# Substitutions in a nanobody against a Kae1-like domain protein

The target is a carbamoyltransferase Kae1-like domain-containing protein from an unclassified Selenomonas.

Target sequence: MADYERLAHFAYIPLPGGDRAAKEPWRLALRVLHTMYGEEIALRAPKFMEEIPAGWQLLVQATAAGVNAPLTSSVGRLFDAAAALLDICRVNVYEGQAAIGLELCARRARRSGVVLPYVLEREHAPLTIDFMPVLAALADGVESLSEEERAARALDFHVTMAAAVAEVLDLLAARTGLRTVALSGGVFQNALLLEEMLARLRDFRVLLPHAAPPNDGGIAYGQAAVALARMGM

Starting nanobody, numbered sequentially along the chain: QVQLVESGGGLVQAGGSLRLSCAASGFTISNHFIAWYRQAPGKEREWVAAIFGRSSFIKYADSVKGRFTISRDNAKNTVYLQMNSLKPEDTAVYYCYVISGRSYWGQGTQVTVSA

Folding the sequences together gives this model.
């Protein structure tokens, strides 16, 4: 029987409204914008605030109080938040719509991606990647973006995700001596993300996922798992 | 014309301090994403400190946390990076980066920390 250990994950973030946050990416985007602007959010993001449901103040208060806001570390929810912030998709009609739109938008970029600030907490196990600074950078001045600048920010998100994961893998490889990486989860159907990951993992043997539905029945679309593999277990 | 002009770089011994400035013209830096990046020879450009919208939302890379301080003076339209307890591995060209609709880079200022 194989053993495993969770060595790193993305920082837990609240899911405003619980399960509805996956269908309504605007909820996580509201969290980011409120973190940045506080009570000035309606002045600073008027188009976004006009387009979301009334009663958003109650949602913000409930999330701050921990009501119906379970924590998540899902990468797919980070893609959803980025797509909503960039006004690409604020309601998923089908699972993954926001993330797919974000990839398509990023492919139109006309400049190289910039690795945006993320924070890696490495003093304690498991290692934690905080993407809130990345989302905040995407949100700055977003309502006045040109389409060219929107595409560039979508690319920055993909490049940053790949860079953050690669940094964690380098640290874990140094710690464990393992150099084989298996990529799992529906988020790796995103070809742009996969390209950026592979470019950064040239020193690793990378095992790619099958095209089949969730392998263990527990991996939802938009979740990601990266495992350092022990050969011969 | 939008311009970002860095200054304050130079040669310093390990343990020393430098203060970098980034003067902006052609736009107002208040309440925008602003970051300092650095690039050592043969390395990718990496961020070291960032300030988002409101000045109270500030983040640092682990390698500089506790030693570097980012700040801005909206009246002077200028961003600062106070660098204390400098180490040889801090040697790099330092760039100011601003997002204000478009992304803008300064020309860079060299910081060299001798052992």
């Amino acid at each position: 029987m194989a053993d495993y250990e969770r060595l790193a994950h993305f920082a837990y973030i609240p899911l405003p409204g619980g399960d509805r946050a996956a269908k309504e990416p605007w909820r996580l985007a509201l969290r980011v914008l409120h973190t940045m602007y506080g009570e000035e959010i309606a002045l600073r993001a008027p188009k976004f605030m006009e387009e979301i449901p009334a009663g958003w103040q109650l949602l913000v208060q409930a999330t701050a109080a921990g009501v119906n806001a379970p924590l998540t570390s899902s990468v797919g929810r980070l893609f959803d938040a980025a797509a909503a912030l960039l006004d690409i998709c604020r309601v998923n009609v089908y699972e993954g719509q926001a993330a797919i739109g974000l990839e398509l938008c990023a492919r139109r970029a006309r400049r190289s991606g910039v690795v945006l600030p993320y924070v890696l907490e490495r003093e304690h196990a498991p290692l934690t990647i905080d993407f809130m600074p990345v989302l905040a950078a995407l949100a700055d001045g977003v309502e006045s973006l040109s389409e060219e600048e929107r595409a560039a920010r979508a690319l920055d998100f993909h490049v940053t995700m790949a860079a953050a994961v690669a940094e964690v893998l380098d640290l874990l490889a140094a710690r464990t001596g393992l150099r084989t990486v298996a990529l799992s989860g529906g988020v790796f159907q995103n070809a742009l993300l996969l390209e950026e990951m592979l470019a950064r993992l040239r020193d690793f043997r990378v095992l790619l996922p099958h095209a089949a539905p969730p392998n263990d029945g527990g991996i939802a679309y938009g979740q990601a798992a990266v495992a350092l593999a022990r050969m011969g277990m | 014309q939008v311009q970002l002009v860095e200054s304050g770089g130079g040669l310093v011994q390990a343990g020393g301090s430098l203060r970098l400035s980034c003067a902006a013209s052609g736009f107002t830096i208040s309440n925008h994403f602003i970051a300092w990046y650095r690039q050592a020879p043969g390395k990718e450009r990496e961020w070291v400190a960032a300030i988002f919208g409101r000045s109270s939302f500030i983040k640092y890379a682990d390698s500089v946390k506790g030693r570097f301080t980012i700040s801005r003076d909206n009246a002077k339209n200028t961003v600062y990076l106070q660098m204390n307890s400098l180490k040889p591995e801090d040697t790099a060209v330092y760039y100011c980066y601003v997002i204000s609709g478009r992304s803008y880079w300064g020309q860079g200022t060299q910081v060299t920390v001798s052992a």

All structures and effects on binding are computed estimates, and none has been tested experimentally.

## 1. Ile99Leu

The first step replaces binder Ile99, a CDR3 residue that only grazes target Ala137, Asp140 and Arg153, with leucine. Versus the starting design, Ile99Leu is predicted to bind far worse, and the start remains the current lead.

The variant has no reliable pose, so its contacts cannot be assigned. The two side chains are hydrophobic isomers, and the sparse original contacts do not explain so large an effect.

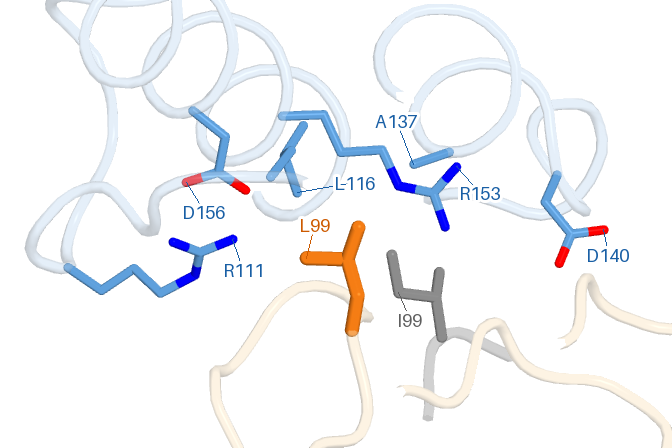
Ile99Leu near target Ala137, Asp140 and Arg153, with the old side chain gray, the new one orange and target residues blue. The close-ups each come from a single predicted structure, whose polar contacts are dashed; some don't hold up in repeat predictions, and the text doesn't count them.

## 2. His32Ala

Binder His32, in CDR1, hydrogen-bonds to target Asp140 and is shortened to alanine. The variant is predicted to be affinity-lowering and is dropped.

It cannot be placed on the target with confidence. A methyl side chain cannot donate a hydrogen bond, so the likely cost is the loss of a partner for the Asp140 carboxylate.

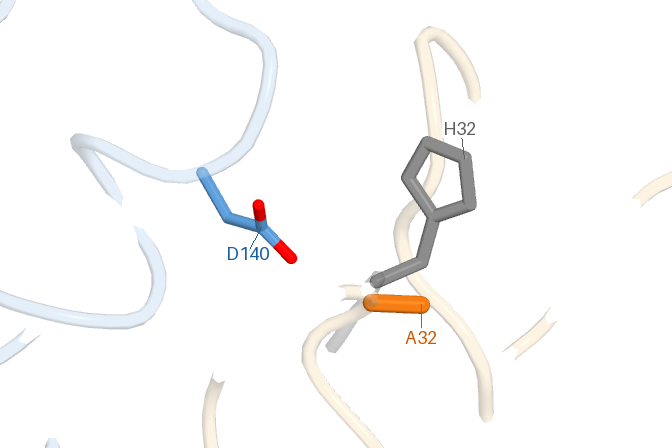
His32Ala beside target Asp140.

## 3. Arg102Ser

Binder Arg102, in CDR3, engages target Glu149 through packing, a salt bridge and a backbone hydrogen bond. After Arg102Ser, predicted binding improves, and the variant becomes the current lead.

Ser102 hardly contacts Glu149, and the salt bridge from binder Lys59 to target Asp130 also disappears. These losses do not account for a gain. Possibly, holding a long, flexible arginine in place costs more than its ion pair returns.

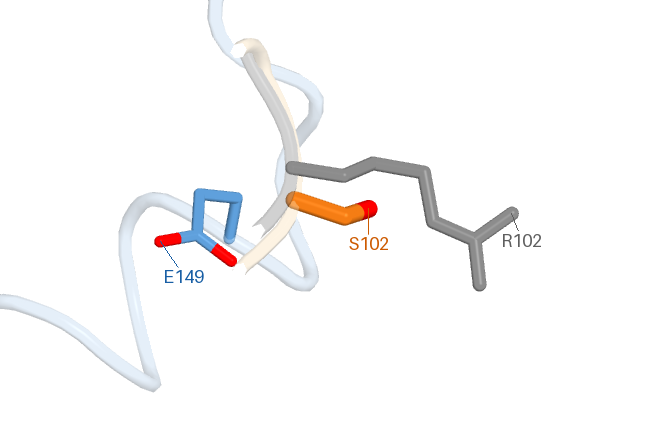
Arg102Ser beside target Glu149.

## 4. Phe52Trp

This step enlarges binder Phe52, a CDR2 residue resting on target Pro133, Ala136 and Ala137, to tryptophan. Predicted binding stays put, and the current lead keeps phenylalanine.

Trp52 lies against target Pro117, Pro133 and Ala136 and hydrogen-bonds to the Pro133 backbone. This proline- and alanine-rich surface appears to accept either large aromatic group, with no net benefit from the added bond.

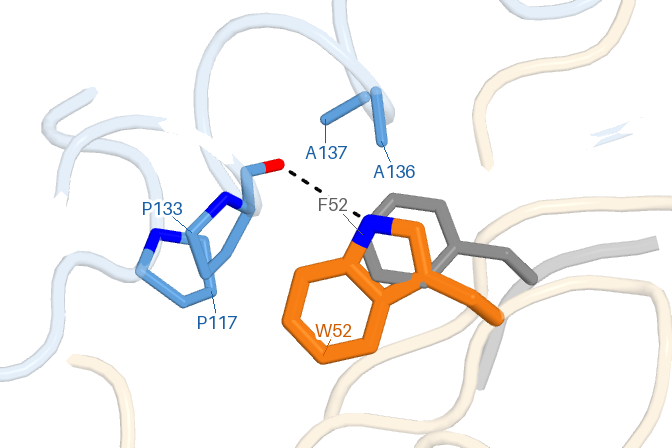
Phe52Trp among target Pro117, Pro133, Ala136 and Ala137.

## 5. Tyr97Asp and Ser103Glu

Both substitutions put acids into the binder's CDR3, where Tyr97 packs against target Val114 and Ser103 lightly touches target Arg111. Under this pair, predicted binding is far worse, and neither is kept.

No dependable pose emerges. Replacing an aromatic ring with a carboxylate beside a valine is plausibly costly, but that effect cannot be separated from the effect of Glu103.

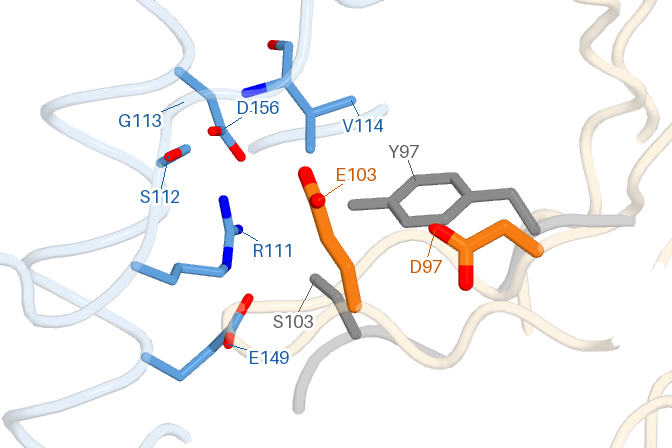
Tyr97Asp and Ser103Glu, laid onto the earlier design's pose, near target Arg111 and Val114.

## 6. Phe33Val and Ser102Asn

Binder Phe33, in CDR1, covers target Pro117, Ala137 and Asp140 and makes a backbone hydrogen bond to Asp140, while binder Ser102 just reaches target Glu149. Versus the current lead, Phe33Val with Ser102Asn is predicted to bind worse and is set aside.

Val33 preserves the Asp140 contacts but no longer reaches Pro117 or Ala137. Asn102 is as marginal as the serine. Lost nonpolar packing at position 33 is the likelier cause, although the pairing leaves this unproven.

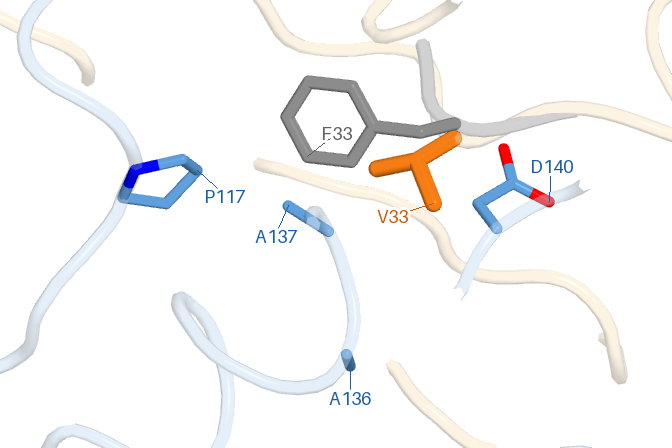
Phe33Val near target Pro117, Ala136, Ala137 and Asp140.

## 7. Phe52His

Histidine replaces binder Phe52, the ring lying on target Pro133, Ala136 and Ala137. The variant is predicted to be strongly affinity-lowering, so the current lead stands.

His52 instead contacts target Met36, Tyr37 and Asp140, with a hydrogen bond to Asp140. Elsewhere, binder His32 gains packing on Asp140, Phe57 meets target Met132, and Lys59 recovers its salt bridge to target Asp130. These additions apparently fail to compensate for leaving the nonpolar patch, which a smaller, more polar ring suits poorly.

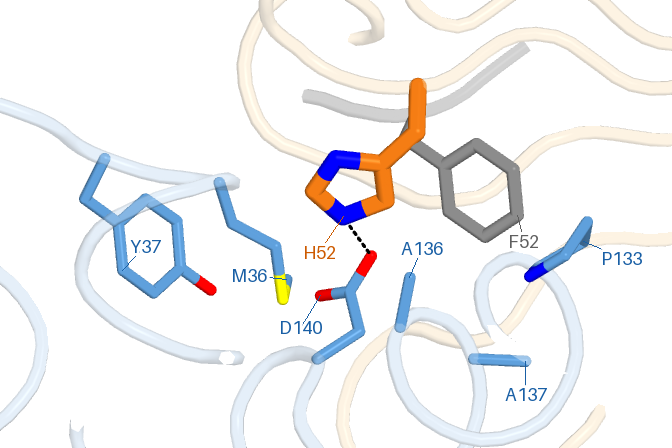
Phe52His with target Met36, Tyr37, Pro133, Ala136, Ala137 and Asp140.

## 8. Ile99Asn

Binder Ile99, in loose contact with target Ala137, Asp140 and Arg153, is changed to asparagine. Predicted binding after Ile99Asn is greatly improved, and the substitution joins Arg102Ser in the current lead.

Asn99 hydrogen-bonds to Arg153 through both its side chain and its backbone, and binder His32 gains packing against Asp140. The site is bordered by charged residues, so a compact amide probably supplies polar pairing that neither isoleucine nor leucine can offer.

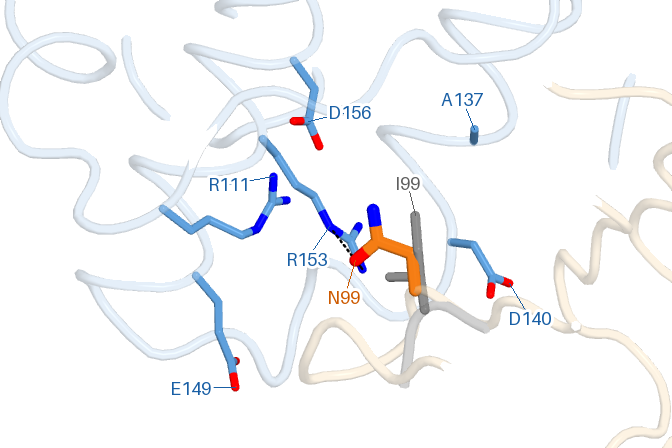
Ile99Asn near target Ala137, Asp140, Arg153 and Asp156.

## 9. Phe52Lys

In the current lead, binder Phe52 sits on target Pro117, Pro133, Ala136 and Ala137. With Phe52Lys, predicted binding goes down sharply, and the substitution is discarded.

The model finds no convincing pose. Lysine removes the flat ring and brings a charge to a nonpolar surface. Together with the tryptophan and histidine results, this suggests that the position needs a large, hydrophobic aromatic side chain.

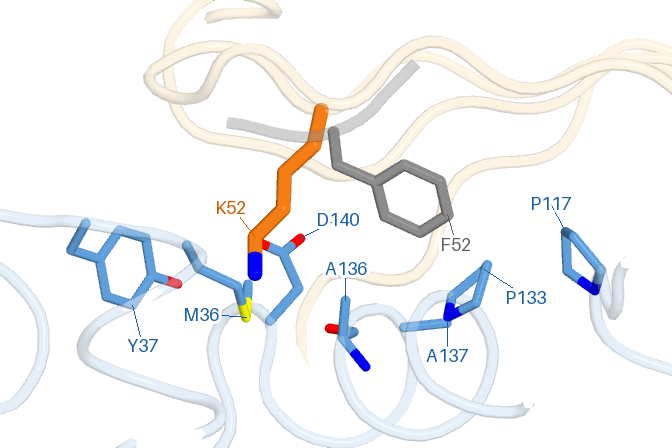
Phe52Lys, laid onto the earlier design's pose, near target Pro117, Pro133, Ala136 and Ala137.

## 10. Asn31Gly and Arg54Leu

Binder Asn31, in CDR1, packs against target Arg44 and makes a backbone hydrogen bond to it. Binder Arg54, in CDR2, has no stable target contact. Under Asn31Gly with Arg54Leu, predicted binding is better, and both enter the current lead.

Gly31 only brushes target Tyr37, Arg44 and Asp140. Leu54 packs against target Tyr37, Glu40 and Arg44, and its backbone hydrogen-bonds to that of target Met36. The leucine may extend the interface while glycine makes room for it, but neither is tested alone.

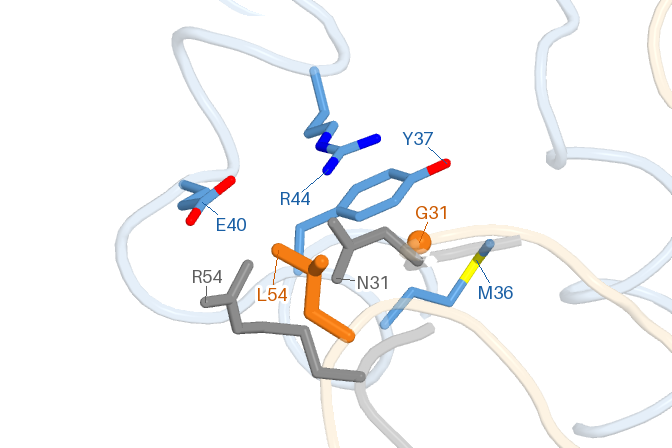
Asn31Gly and Arg54Leu near target Met36, Tyr37, Glu40 and Arg44.

## 11. Ser55Ala

This step removes the hydroxyl of binder Ser55, a CDR2 residue hydrogen-bonded to the backbone of target Thr35. Versus the current lead, Ser55Ala is predicted to bind about equally well and is not adopted.

Ala55 has no persistent contact. Binder Phe52 shifts from target Pro117 and Ala137 toward Met36, and binder Asn99 gains a hydrogen bond to the Ala137 backbone. The serine's bond appears dispensable, perhaps because water or such rearrangements make up for it.

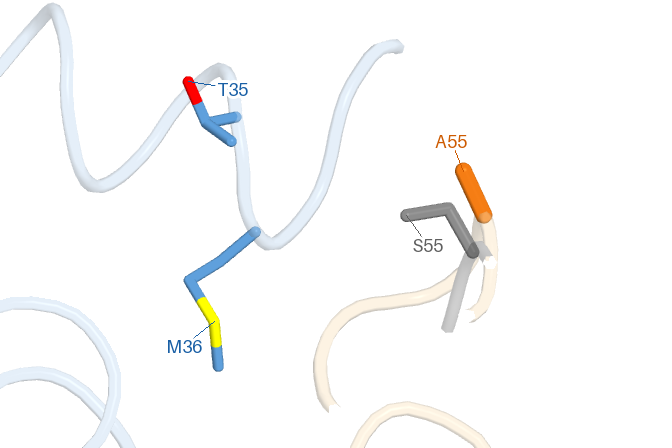
Ser55Ala beside target Thr35 and Met36.

## 12. Gly101Asp and Ser103Ile

In the binder's CDR3, Gly101 skims target Leu145, Glu149 and Arg153, and Ser103 now hydrogen-bonds to target Arg111. The variant carrying Gly101Asp and Ser103Ile is predicted to be affinity-preserving, and the current lead is retained.

Asp101 rests against target Ser144, while Ile103 exchanges the hydrogen bond for packing on Arg111. Among other shifts, binder Lys65 gains a salt bridge to target Glu121, and Phe52 loses some packing. Both positions seem to have some latitude, although opposing effects could be cancelling.

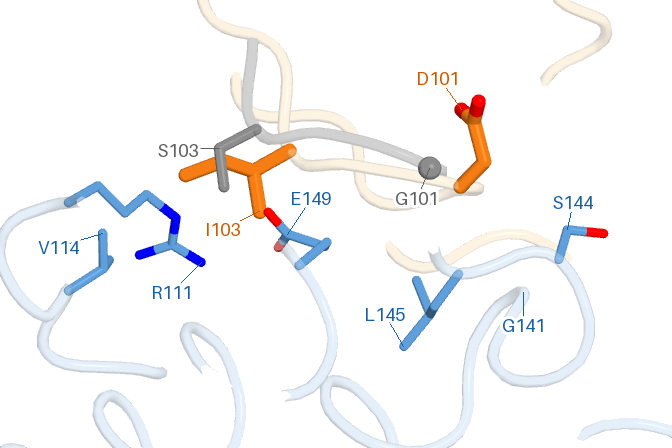
Gly101Asp and Ser103Ile near target Arg111, Ser144, Leu145 and Glu149.

## 13. His32Arg

Arginine replaces binder His32, which both packs against and hydrogen-bonds to target Asp140. Predicted binding after His32Arg is essentially unchanged, so histidine stays.

Arg32 keeps the packing and forms a salt bridge with Asp140. Set beside the alanine result, this suggests that the carboxylate needs a donor within reach, while a full positive charge adds little.

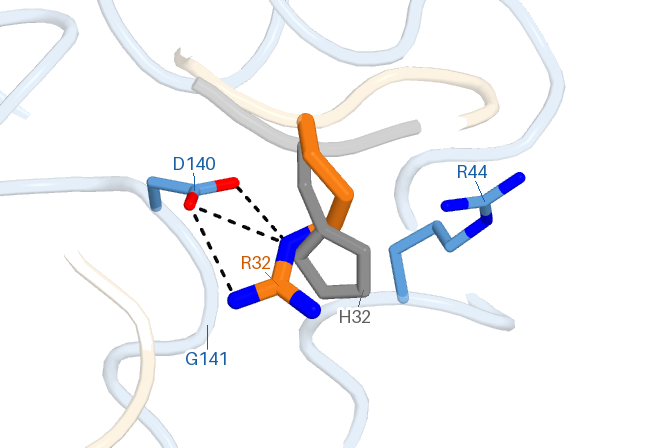
His32Arg near target Arg44, Asp140 and Gly141.

## 14. Ser103Lys

Binder Ser103, the hydrogen-bond partner of target Arg111, is changed to lysine. Predicted binding falls steeply, and the variant is not carried forward.

Lys103 packs against target Arg111 and Val114 and forms a salt bridge with Asp156, but its charge sits close to that of Arg111. Binder Trp105 also loses its contact with Val114. Repulsion and this lost packing probably outweigh the new ion pair. Bulk alone is a weaker explanation, since isoleucine is tolerated in step 12.

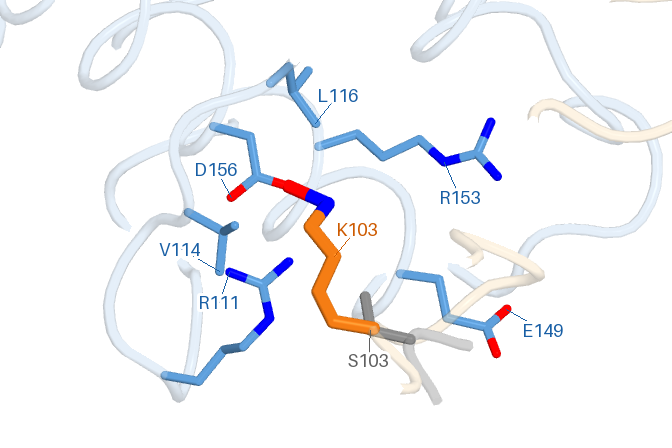
Ser103Lys near target Arg111, Val114 and Asp156.

## 15. Tyr97Trp

This step exchanges binder Tyr97, which leans on target Val114, for tryptophan. Under Tyr97Trp, predicted binding is about the same, and the current lead keeps tyrosine.

Trp97 packs against target Leu116 instead, with some reshuffling around binder Phe33, Phe52 and Phe57. One hydrophobic contact seems to replace another of similar worth, consistent with a site that suits an aromatic ring better than the aspartate of step 5.

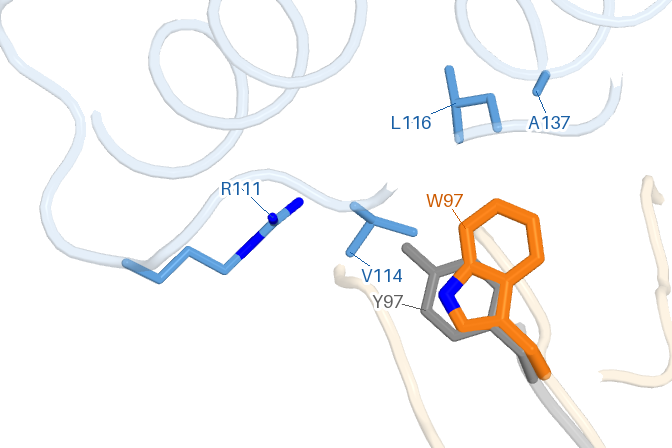
Tyr97Trp near target Val114 and Leu116.

## 16. Asn99Tyr and Gly101Glu

Binder Asn99 hydrogen-bonds to target Arg153, and binder Gly101 lies at the fringe of target Leu145, Glu149 and Arg153. Versus the current lead, Asn99Tyr with Gly101Glu is predicted to bind far worse, and both are dropped.

Tyr99 packs against target Leu116, Ala137 and Arg153 and hydrogen-bonds to Asp156, while Glu101 makes only glancing contacts. Binder Ser100 gains a backbone bond to Arg153, but the asparagine's bonds are gone and binder His32 loses Asp140. The bulky ring may disturb this polar network, though Glu101, close to the like-charged Glu149, could share responsibility.

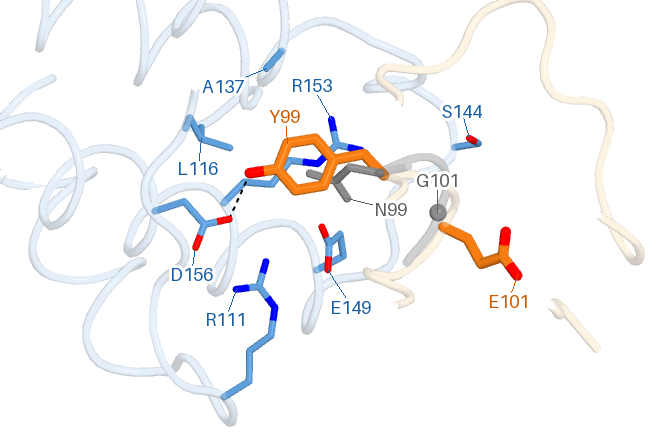
Asn99Tyr and Gly101Glu near target Leu116, Ala137, Glu149, Arg153 and Asp156.

## 17. Ser30Ala

Binder Ser30, in CDR1, makes only slight contact with target Arg44 and is changed to alanine. The variant is predicted to be affinity-preserving and does not replace the current lead.

Ala30 is equally peripheral, so the hydroxyl probably contributes little. Farther away, binder Trp47 gains a hydrogen bond to the backbone of target Tyr118, and binder Asp62 loses packing on target Arg122.

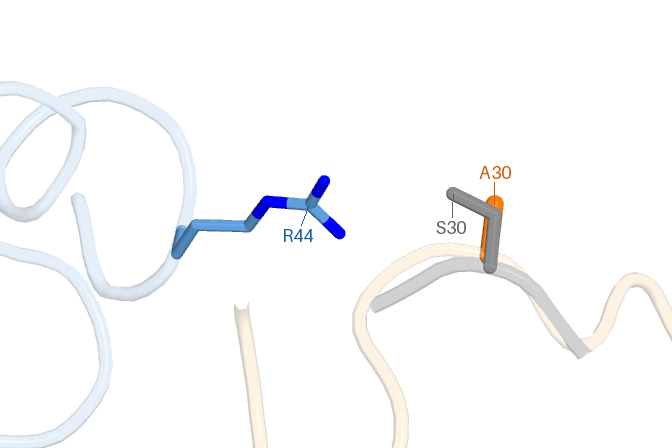
Ser30Ala beside target Arg44.

## Final design and interface preferences

The best design is the lead from step 10, carrying Asn31Gly, Arg54Leu, Ile99Asn and Arg102Ser. Its interface is modeled with confidence, and it is predicted to bind far better than the start.

Final sequence: QVQLVESGGGLVQAGGSLRLSCAASGFTISGHFIAWYRQAPGKEREWVAAIFGLSSFIKYADSVKGRFTISRDNAKNTVYLQMNSLKPEDTAVYYCYVNSGSSYWGQGTQVTVSA

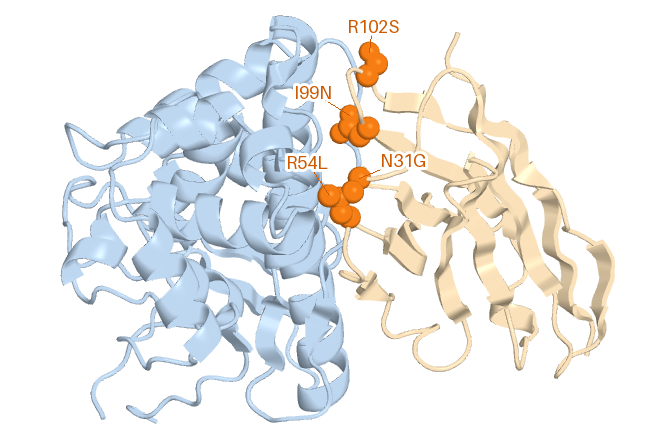
The final complex, with the target pale blue, the binder pale orange and side chains that differ from the start as orange spheres.

The predictions favor an aromatic core over the target's nonpolar surface. Binder position 52 needs phenylalanine or tryptophan against target Pro117, Pro133 and Ala136. Phe33 alongside it and an aromatic residue at 97, facing target Val114 or Leu116, also appear worth keeping. Binder Tyr37, Trp47, Phe57 and Trp105 complete this packing but are not varied here.

Around that core, the predictions favor well-placed polar partners: a compact asparagine at binder position 99 for target Arg153, and histidine or arginine at 32 for target Asp140. Serine is preferred to arginine at 102, and Leu54 together with Gly31 suits the region around target Tyr37 and Arg44. Binder positions 30 and 55 accept alanine.

The features to avoid are a small polar ring or a charge at binder position 52, leucine and probably bulkier groups at 99, loss of the donor at 32, and lysine at 103 beside target Arg111. An added salt bridge or hydrogen bond is not enough to improve predicted binding when it displaces existing packing or polar pairs.